User: The target is a YCII-related domain-containing protein.

Target sequence: MTVDWGLLTGRQGDKGKHQLPNTKHPTPKDKYQMPKYVLLGSYCEDVLEKRAPYRQAHLDGLAKQKESGVLITIGPTKDVTKVFGIYEADDEATVRQLIENDPYWQNGIWTEYSIQEWIQAI

Starting minibinder sequence: LRELSEEDRARMFRGMKLIREKTEQKMAATTDPAARAKIMEAYRANMRSFLDFFLLGPEAAQF

Predicted structure:
């Protein structure tokens, strides 16, 4: 009498642990993780009154960027001298376009900025 | 309600003037009724939040 080969094959754990890696089953999160970028920027002097004509347009733009997933978080320091933000995008140029299209940049509310790729540890 | 310092009154007046001037510039640049309605909506939102900051306190101090 011969041993049931099908039962032995099923018990080798091919179904549980993928003993043979399936190279035809890639997913985007397994192959690519979209980079994150840190924005550090500066506000102009007299920011409270100077930003006032542009504030709603600025907030509307940020809301759209957050809904799309490209903006993770953003906000000023408590003294409103600096802005800090975290973006998730395919490249730095995409983030630069978002910042330079912002009414605060275009109207001198933000006076300088830098972008650096960032690695989130936690 | 907060009592406003002389400096805060000057800031409030300057901000109101800036909001009005920018709105007038945008309105002069278009005759499209939908675009003009959006400009007036932005004017009202900007003015309300700016004045609330001075008159009710900075509880919504945002960027």

Advisor: All structures and outcomes discussed here are computed predictions, not experimental measurements.

User: The first step makes two binder replacements, I19G and N46W. Ile19, in helix 1, rests on target Ala52 and Pro53. Asn46, in helix 2, touches the same proline and hydrogen-bonds to the target backbone at Pro53 and Gln56. Does the pair strengthen or weaken the complex?

Advisor: It greatly weakens the predicted complex, leaving no reliable pose, so the start remains the running best. Glycine gives up a hydrophobic side chain, and tryptophan probably cannot reproduce asparagine's hydrogen bonds. Either could be responsible.

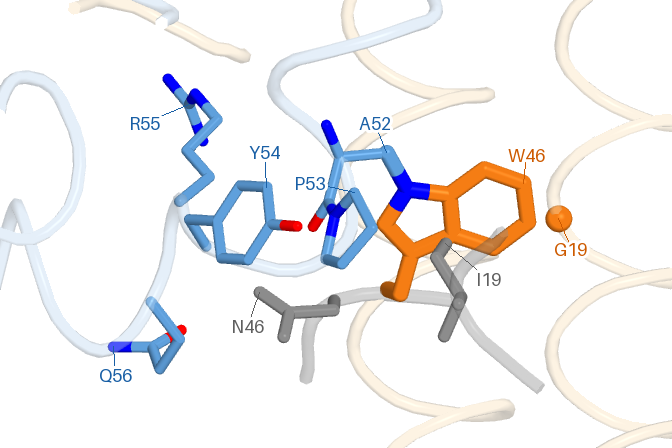
N46W and I19G near target Ala52, Pro53 and Gln56, with old side chains gray, new ones orange and target residues blue. Throughout, dashed lines are the polar contacts of just the one model drawn; a bond that most other predictions lack is treated as absent in the text.

User: Next, N46Y replaces that backbone-bonding asparagine, and S49V replaces a helix 2 serine that grazes target Arg55. Is this variant a downgrade from the running best?

Advisor: Yes, a severe predicted downgrade, with no dependable placement on the target. Tyrosine may be too bulky so near the target backbone, though valine's effect cannot be separated out.

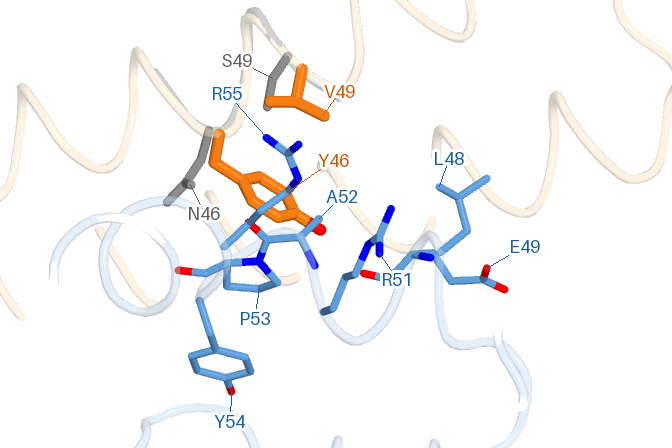
N46Y and S49V, overlaid on the earlier pose, near target Ala52, Pro53 and Arg55.

User: Would you expect N46A alone, at that contact with target Pro53 and Gln56, to help the binder engage?

Advisor: No, it should hinder engagement badly, and no convincing complex emerges. Alanine adds no bulk and suits a helix, so the likely cause is the loss of asparagine's amide and its hydrogen bonds.

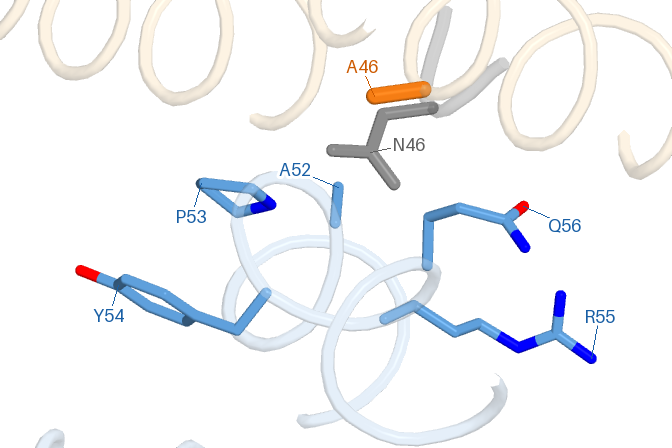
N46A beside the target stretch from Ala52 to Gln56.

User: I19D changes the isoleucine on target Ala52 and Pro53. F63Y changes the binder's last residue, in a loop lying against target Leu59, Leu62 and Pro76. Are they likely to hurt the interaction?

Advisor: Yes, they are predicted to hurt it greatly, and the pose becomes uncertain. Placing a charged aspartate against nonpolar residues is a plausible cause, but tyrosine's added hydroxyl may also contribute.

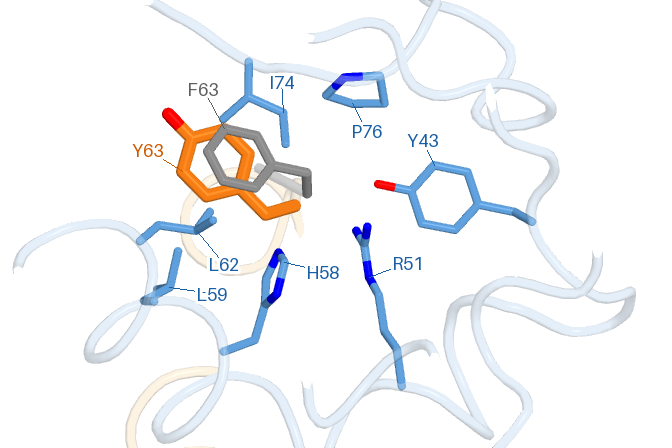
F63Y among target residues including Leu59, Leu62 and Pro76.

User: Binder Phe53, in helix 2, leans on target Leu48, and binder Gln62, in the tail loop, makes a backbone hydrogen bond to target Arg51. Give me a call on F53Y with Q62K: keep, cut, or indifferent?

Advisor: Keep; predicted binding improves, making this the running best. Binder Tyr53 still meets target Leu48, while the backbone bond from binder Lys62 goes to target Arg55, which binder Ser49 now also contacts. A closer fit around that arginine may explain the gain, but neither replacement can take sole credit.

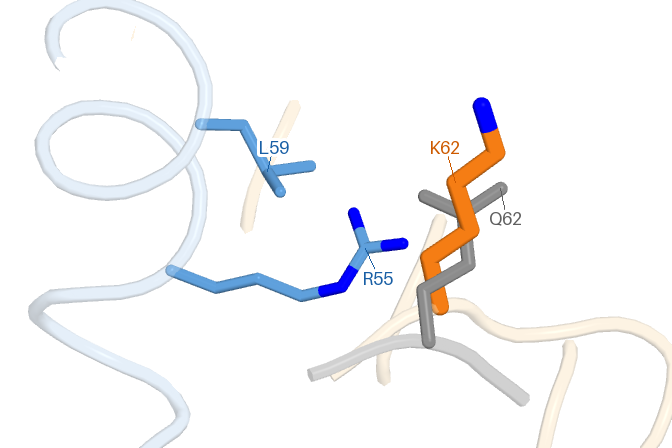
Q62K with target Arg55 and Leu59.

User: Binder Ile19 and Asn46 now both touch target Ala52 and Pro53, and the asparagine retains its hydrogen bonds. Does I19M with N46L strengthen or weaken the complex?

Advisor: It weakens the modelled complex drastically, with no trustworthy pose left. Leucine is about asparagine's size, but its side chain cannot hydrogen-bond, which fits the alanine result. Methionine's share is unknown.

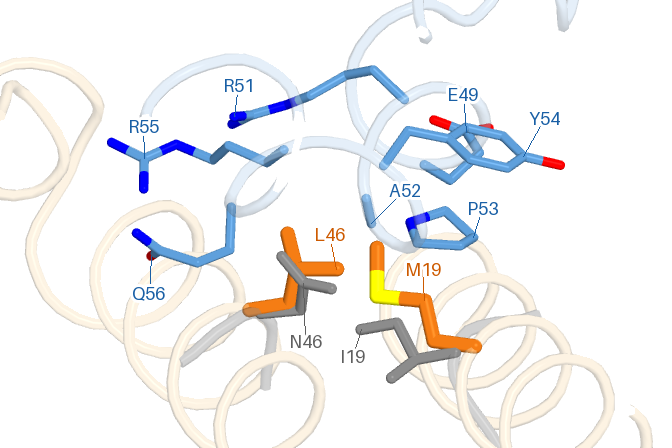
N46L and I19M, superimposed on the earlier pose, near target Ala52, Pro53 and Gln56.

User: Y53M replaces the binder tyrosine resting on target Leu48. Should that count as a downgrade?

Advisor: No, the prediction is essentially a lateral move, and tyrosine stays. Methionine still reaches target Leu48, suggesting that this contact needs no aromatic ring. Binder Phe54 loses that leucine, and binder Ser49 and Lys62 lose target Arg55, at little apparent cost, so the arginine contacts are a doubtful explanation for the earlier gain.

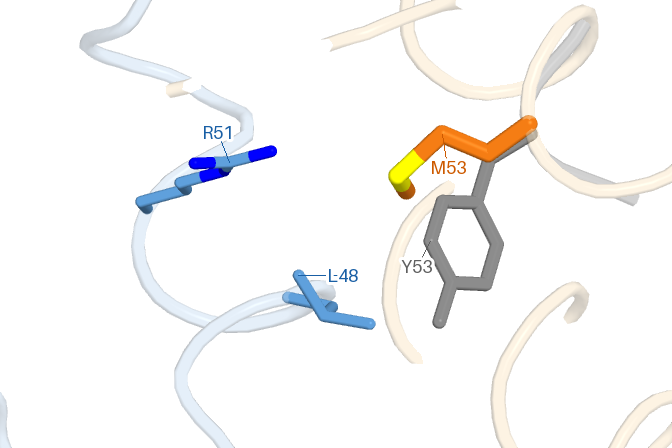
Y53M with target Leu48 and Arg51.

User: Would you expect I19W, enlarging the side chain on target Ala52 and Pro53, to help engagement?

Advisor: No, it should hinder engagement severely, and the binder finds no settled position. Tryptophan probably overfills the space. A need for a snug, branched hydrophobic residue would also fit the glycine, aspartate and methionine variants, although those carry other replacements.

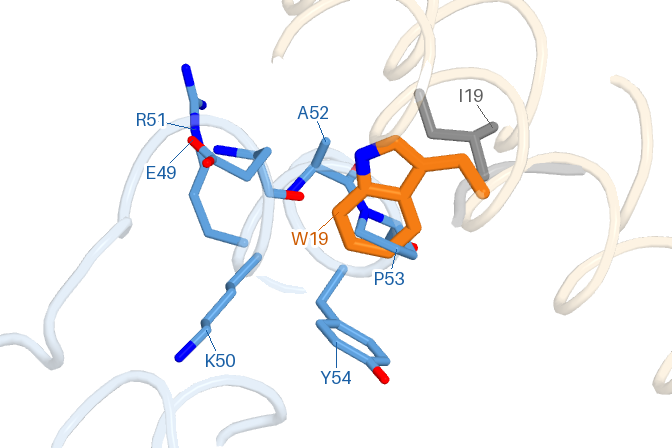
I19W, laid over the earlier pose, beside target residues including Ala52 and Pro53.

User: This step combines R11L, L18R and A61E. In binder helix 1, Arg11 forms a salt bridge with target Glu49, and Leu18 sits against target Pro53. In the binder's tail, Ala61 only brushes target Arg51 and Arg55. Is the combination likely to hurt?

Advisor: Yes, the predicted harm is large, and no credible pose remains. Removing the salt bridge and putting a charge against the proline could both be costly, but no replacement is isolated.

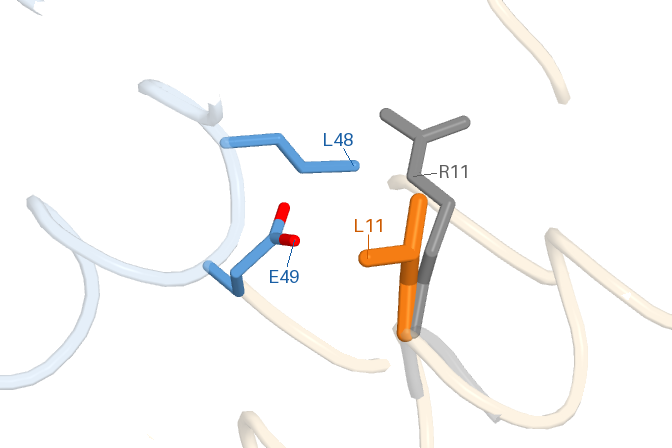
R11L, placed on the earlier pose, with target Leu48 and Glu49.

User: Binder Lys22, in helix 1, touches target Pro53 and Tyr54, and binder Lys62 has its backbone bond to target Arg55. Binder Phe63 now contacts target Val47, Leu48, Arg51, Pro76 and Val80, with a backbone hydrogen bond to target Tyr104. K22V, K62A and F63I together: keep, cut, or indifferent?

Advisor: Keep; computed binding improves, and all three enter the running best. Binder Val22 retains target Pro53 and Tyr54, whose rings may prefer a compact nonpolar neighbor. Binder Ala62 and Ile63 make no persistent target contact, however, so the contacts do not explain the gain.

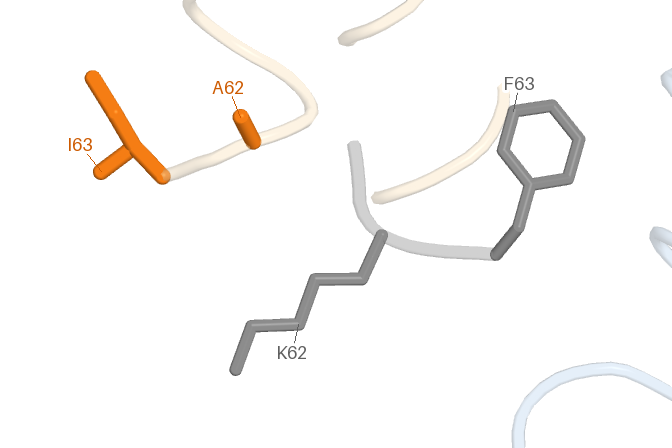
F63I and K62A, with the old binder laid onto the new pose and no target residue near enough to draw.

User: Binder Arg11 now rests against target Glu49, and Arg14, also in binder helix 1, forms a salt bridge with it. Does R11E with R14K strengthen or weaken the complex?

Advisor: It weakens the predicted complex. Binder Glu11 brings a negative charge close to target Glu49, and binder Lys14 touches that glutamate without a salt bridge. Repulsion, lost attraction or both probably account for the decline.

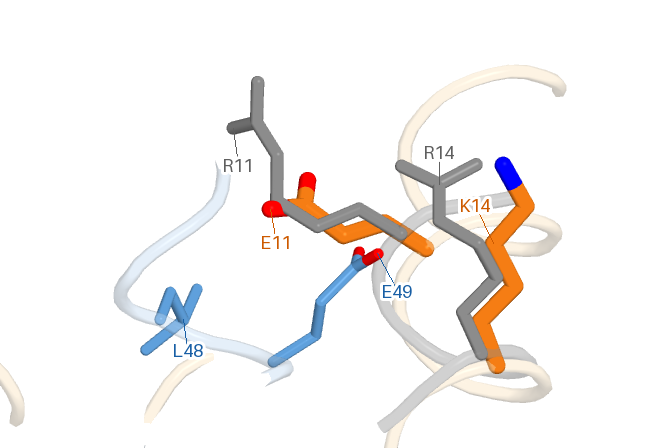
R11E and R14K with target Leu48 and Glu49.

User: R14M, L18S and V22S replace the arginine paired with target Glu49, the leucine on target Pro53, and the valine on target Pro53 and Tyr54. Is this a downgrade from the running best?

Advisor: Yes, a steep predicted downgrade, without a well-defined complex. Small polar serines would probably leave the proline poorly covered, and methionine cannot form the salt bridge. Their separate costs are unknown.

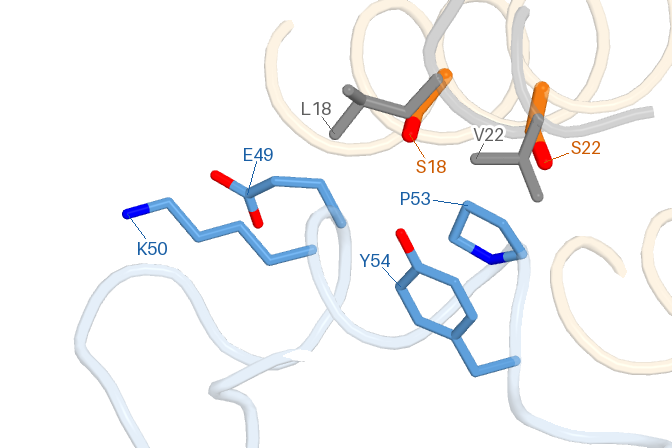
L18S and V22S near target Glu49, Lys50, Pro53 and Tyr54.

User: Binder Ala45, in helix 2, touches target Gln56, next to the asparagine bonded to the target backbone. Would you expect A45Q with N46K to help engagement?

Advisor: No, it should hinder engagement greatly, and the binder cannot be placed reliably. Losing asparagine is the likelier cause, given the alanine result: long, charged lysine is a poor stand-in for a short amide.

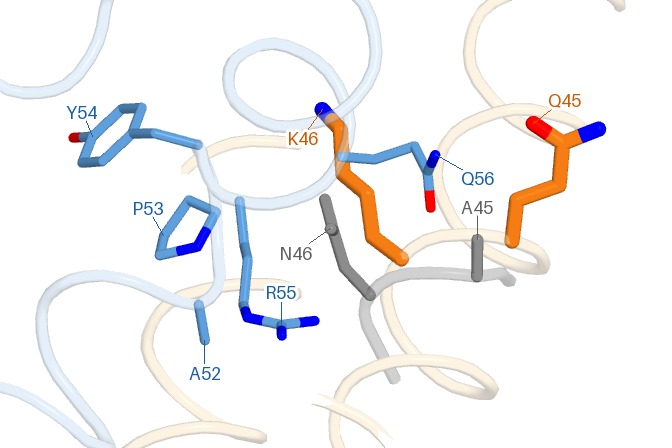
N46K and A45Q near target Ala52, Pro53 and Gln56.

User: Next come A28Q, S49D and A61P. Binder Ala28, in helix 1, and Ala61, in the tail, have no lasting target contact, while binder Ser49 skims target Arg55. Are these likely to hurt?

Advisor: No, the predicted interaction stays about the same, and none is carried forward. Binder Gln28 and Pro61 gain no regular partner, and binder Asp49 only grazes target Arg55. These side chains seem too peripheral here to matter much.

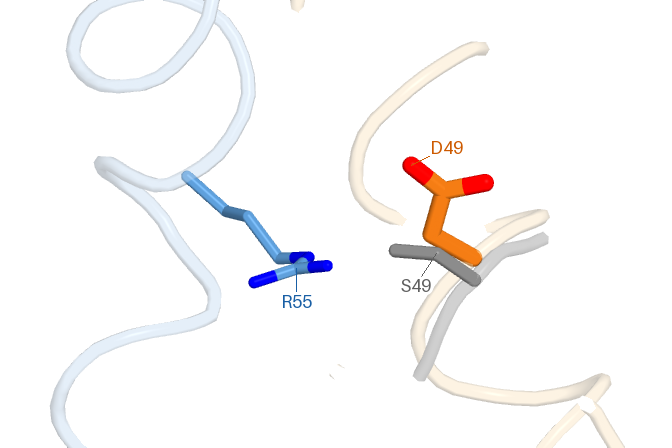
S49D with target Arg55.

User: L18I swaps the leucine on target Pro53 for its isomer. What is the call: keep, cut, or indifferent?

Advisor: Cut; predicted binding worsens. Isoleucine still touches target Pro53 and also reaches target Glu49, so no lost contact explains it. Branching nearer the backbone may suit the helix or the local fit less well.

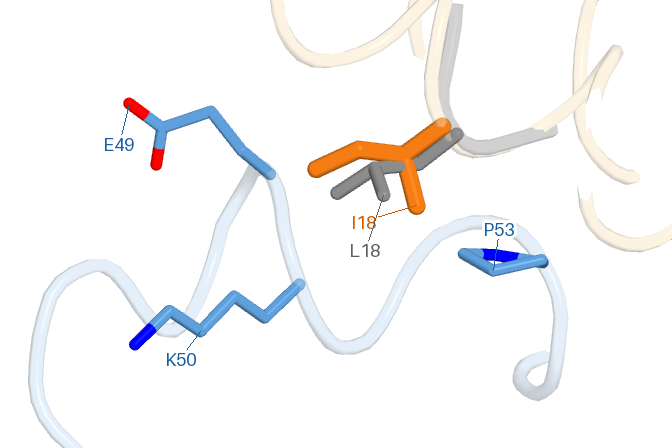
L18I with target Glu49, Lys50 and Pro53.

User: Does A45N, replacing the alanine against target Gln56, strengthen or weaken the complex?

Advisor: It does neither in the prediction, so alanine stays. Binder Asn45 keeps the contact and adds a hydrogen bond to target Gln56, which binder Ala42 now touches too. Binder Asn46 also bonds to the backbone of target Ala52. The new bonds may merely repay the cost of pulling polar groups away from water.

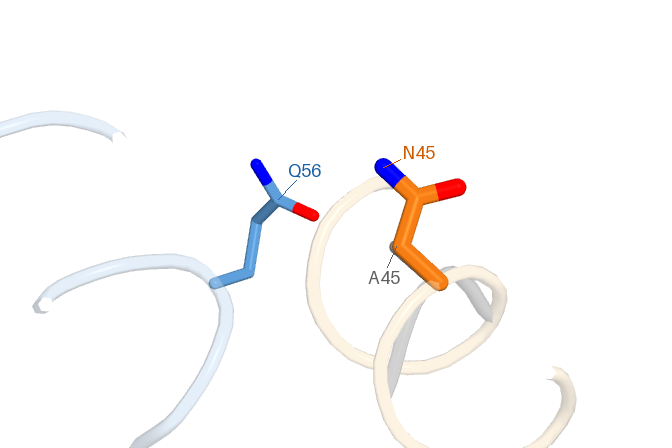
A45N with target Gln56.

User: Now L18I comes with K26G and A45R. Binder Leu18 lies on target Pro53, binder Lys26 in helix 1 just reaches that proline, and binder Ala45 meets target Gln56. Should this variant be considered a downgrade?

Advisor: Yes, a large predicted downgrade. Binder Ile18 touches target Glu49, Lys50 and Pro53. Binder Arg45 hydrogen-bonds to target Gln56 and forms a salt bridge with target Asp60, and binder Asn46 gains packing against that glutamine. These added contacts do not explain the loss. L18I is unfavorable alone, and glycine may compound that by loosening helix 1, though a cost from arginine is not excluded.

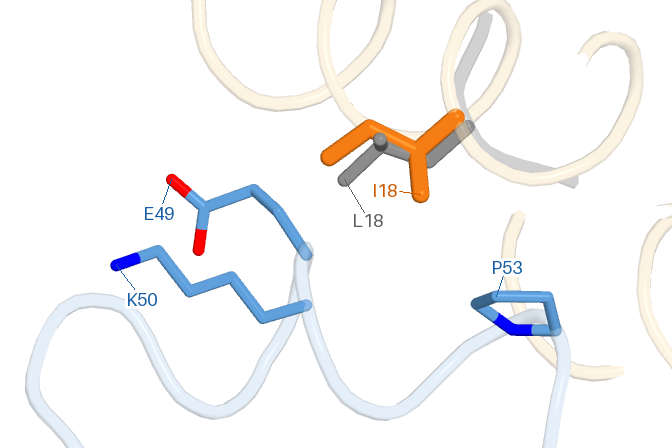
L18I in the combined variant, beside target Glu49, Lys50 and Pro53.

User: Would you expect A45K alone, at the alanine touching target Gln56, to help engagement?

Advisor: No, modelled engagement seems unaffected, and the running best is unchanged. Lysine lies against target Gln56 much as alanine does, suggesting room for a longer side chain but little reward for one.

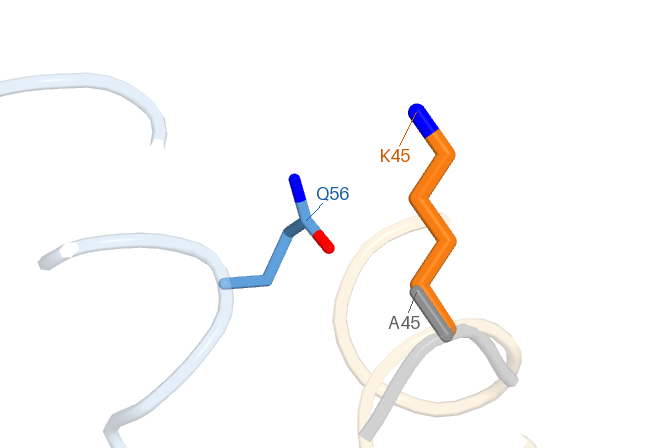
A45K with target Gln56.

User: F50N replaces a helix 2 phenylalanine that contacts target Leu48, Glu49 and Ala52. Is it likely to hurt the interaction?

Advisor: No, it is predicted to help, and it joins the running best. Binder Asn50 only lightly meets target Leu48 and Ala52, but the surrounding packing shifts. Binder Arg11 moves from target Glu49 to Leu48, binder Arg14 settles against target Glu49, and binder Tyr53 reaches target Arg51. Meanwhile, binder Val22 loses target Tyr54, and binder Asn46 loses target Ala52. Removing the bulky ring may let the helices seat better, although the contacts alone do not establish that.

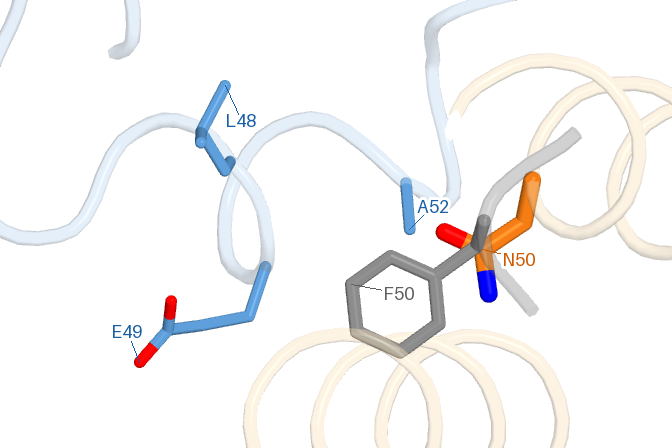
F50N with target Leu48, Glu49 and Ala52.

User: Which design ranks best overall?

Advisor: The best of the series has this sequence: LRELSEEDRARMFRGMKLIREVTEQKMAATTDPAARAKIMEAYRANMRSNLDYFLLGPEAAAI

Relative to the start, it carries K22V, F50N, F53Y, Q62A and F63I. Its predicted binding is far better, and its interface is modelled with confidence. Here binder Ser49 hydrogen-bonds to target Arg55. Binder Ile63, without a steady partner when introduced, now nestles against target His58, Leu62, Ile74, Gly75 and Pro76, with backbone hydrogen bonds to target Arg51 and Tyr104.

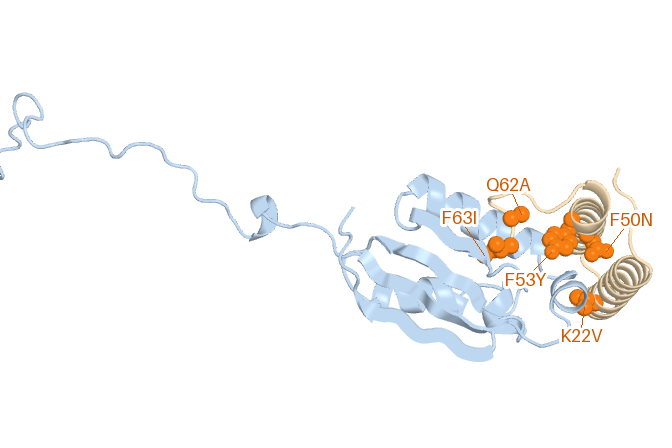
The whole final complex, with the target pale blue, the binder pale orange and side chains that differ from the start as orange spheres.

User: What does this target want from a binder?

Advisor: The predictions favor a close fit around target Ala52 and Pro53. Binder Asn46 supplies a short amide that bonds to the target backbone, and every variant lacking it fares far worse. Binder Leu18 and Ile19 provide hydrophobic cover whose shape appears to matter, with Val22 fitting alongside. Near target Glu49, the favored arrangement is arginine at binder positions 11 and 14, the latter forming a salt bridge.

Against target Leu48, binder position 53 accepts tyrosine or methionine, while position 50 does better with small, polar asparagine than with phenylalanine. Binder position 45 tolerates alanine, asparagine or lysine. The binder's tail can rest Ile63 on a largely nonpolar patch, but its contacts vary and its contribution is uncertain.

On the binder, the predictions argue against replacing Asn46, putting tryptophan at 19 or putting isoleucine at 18. Combined replacements also caution against negative charge at 11, serines at 18 and 22, and glycine within helix 1. Extra hydrogen bonds or salt bridges do not by themselves mean better predicted binding.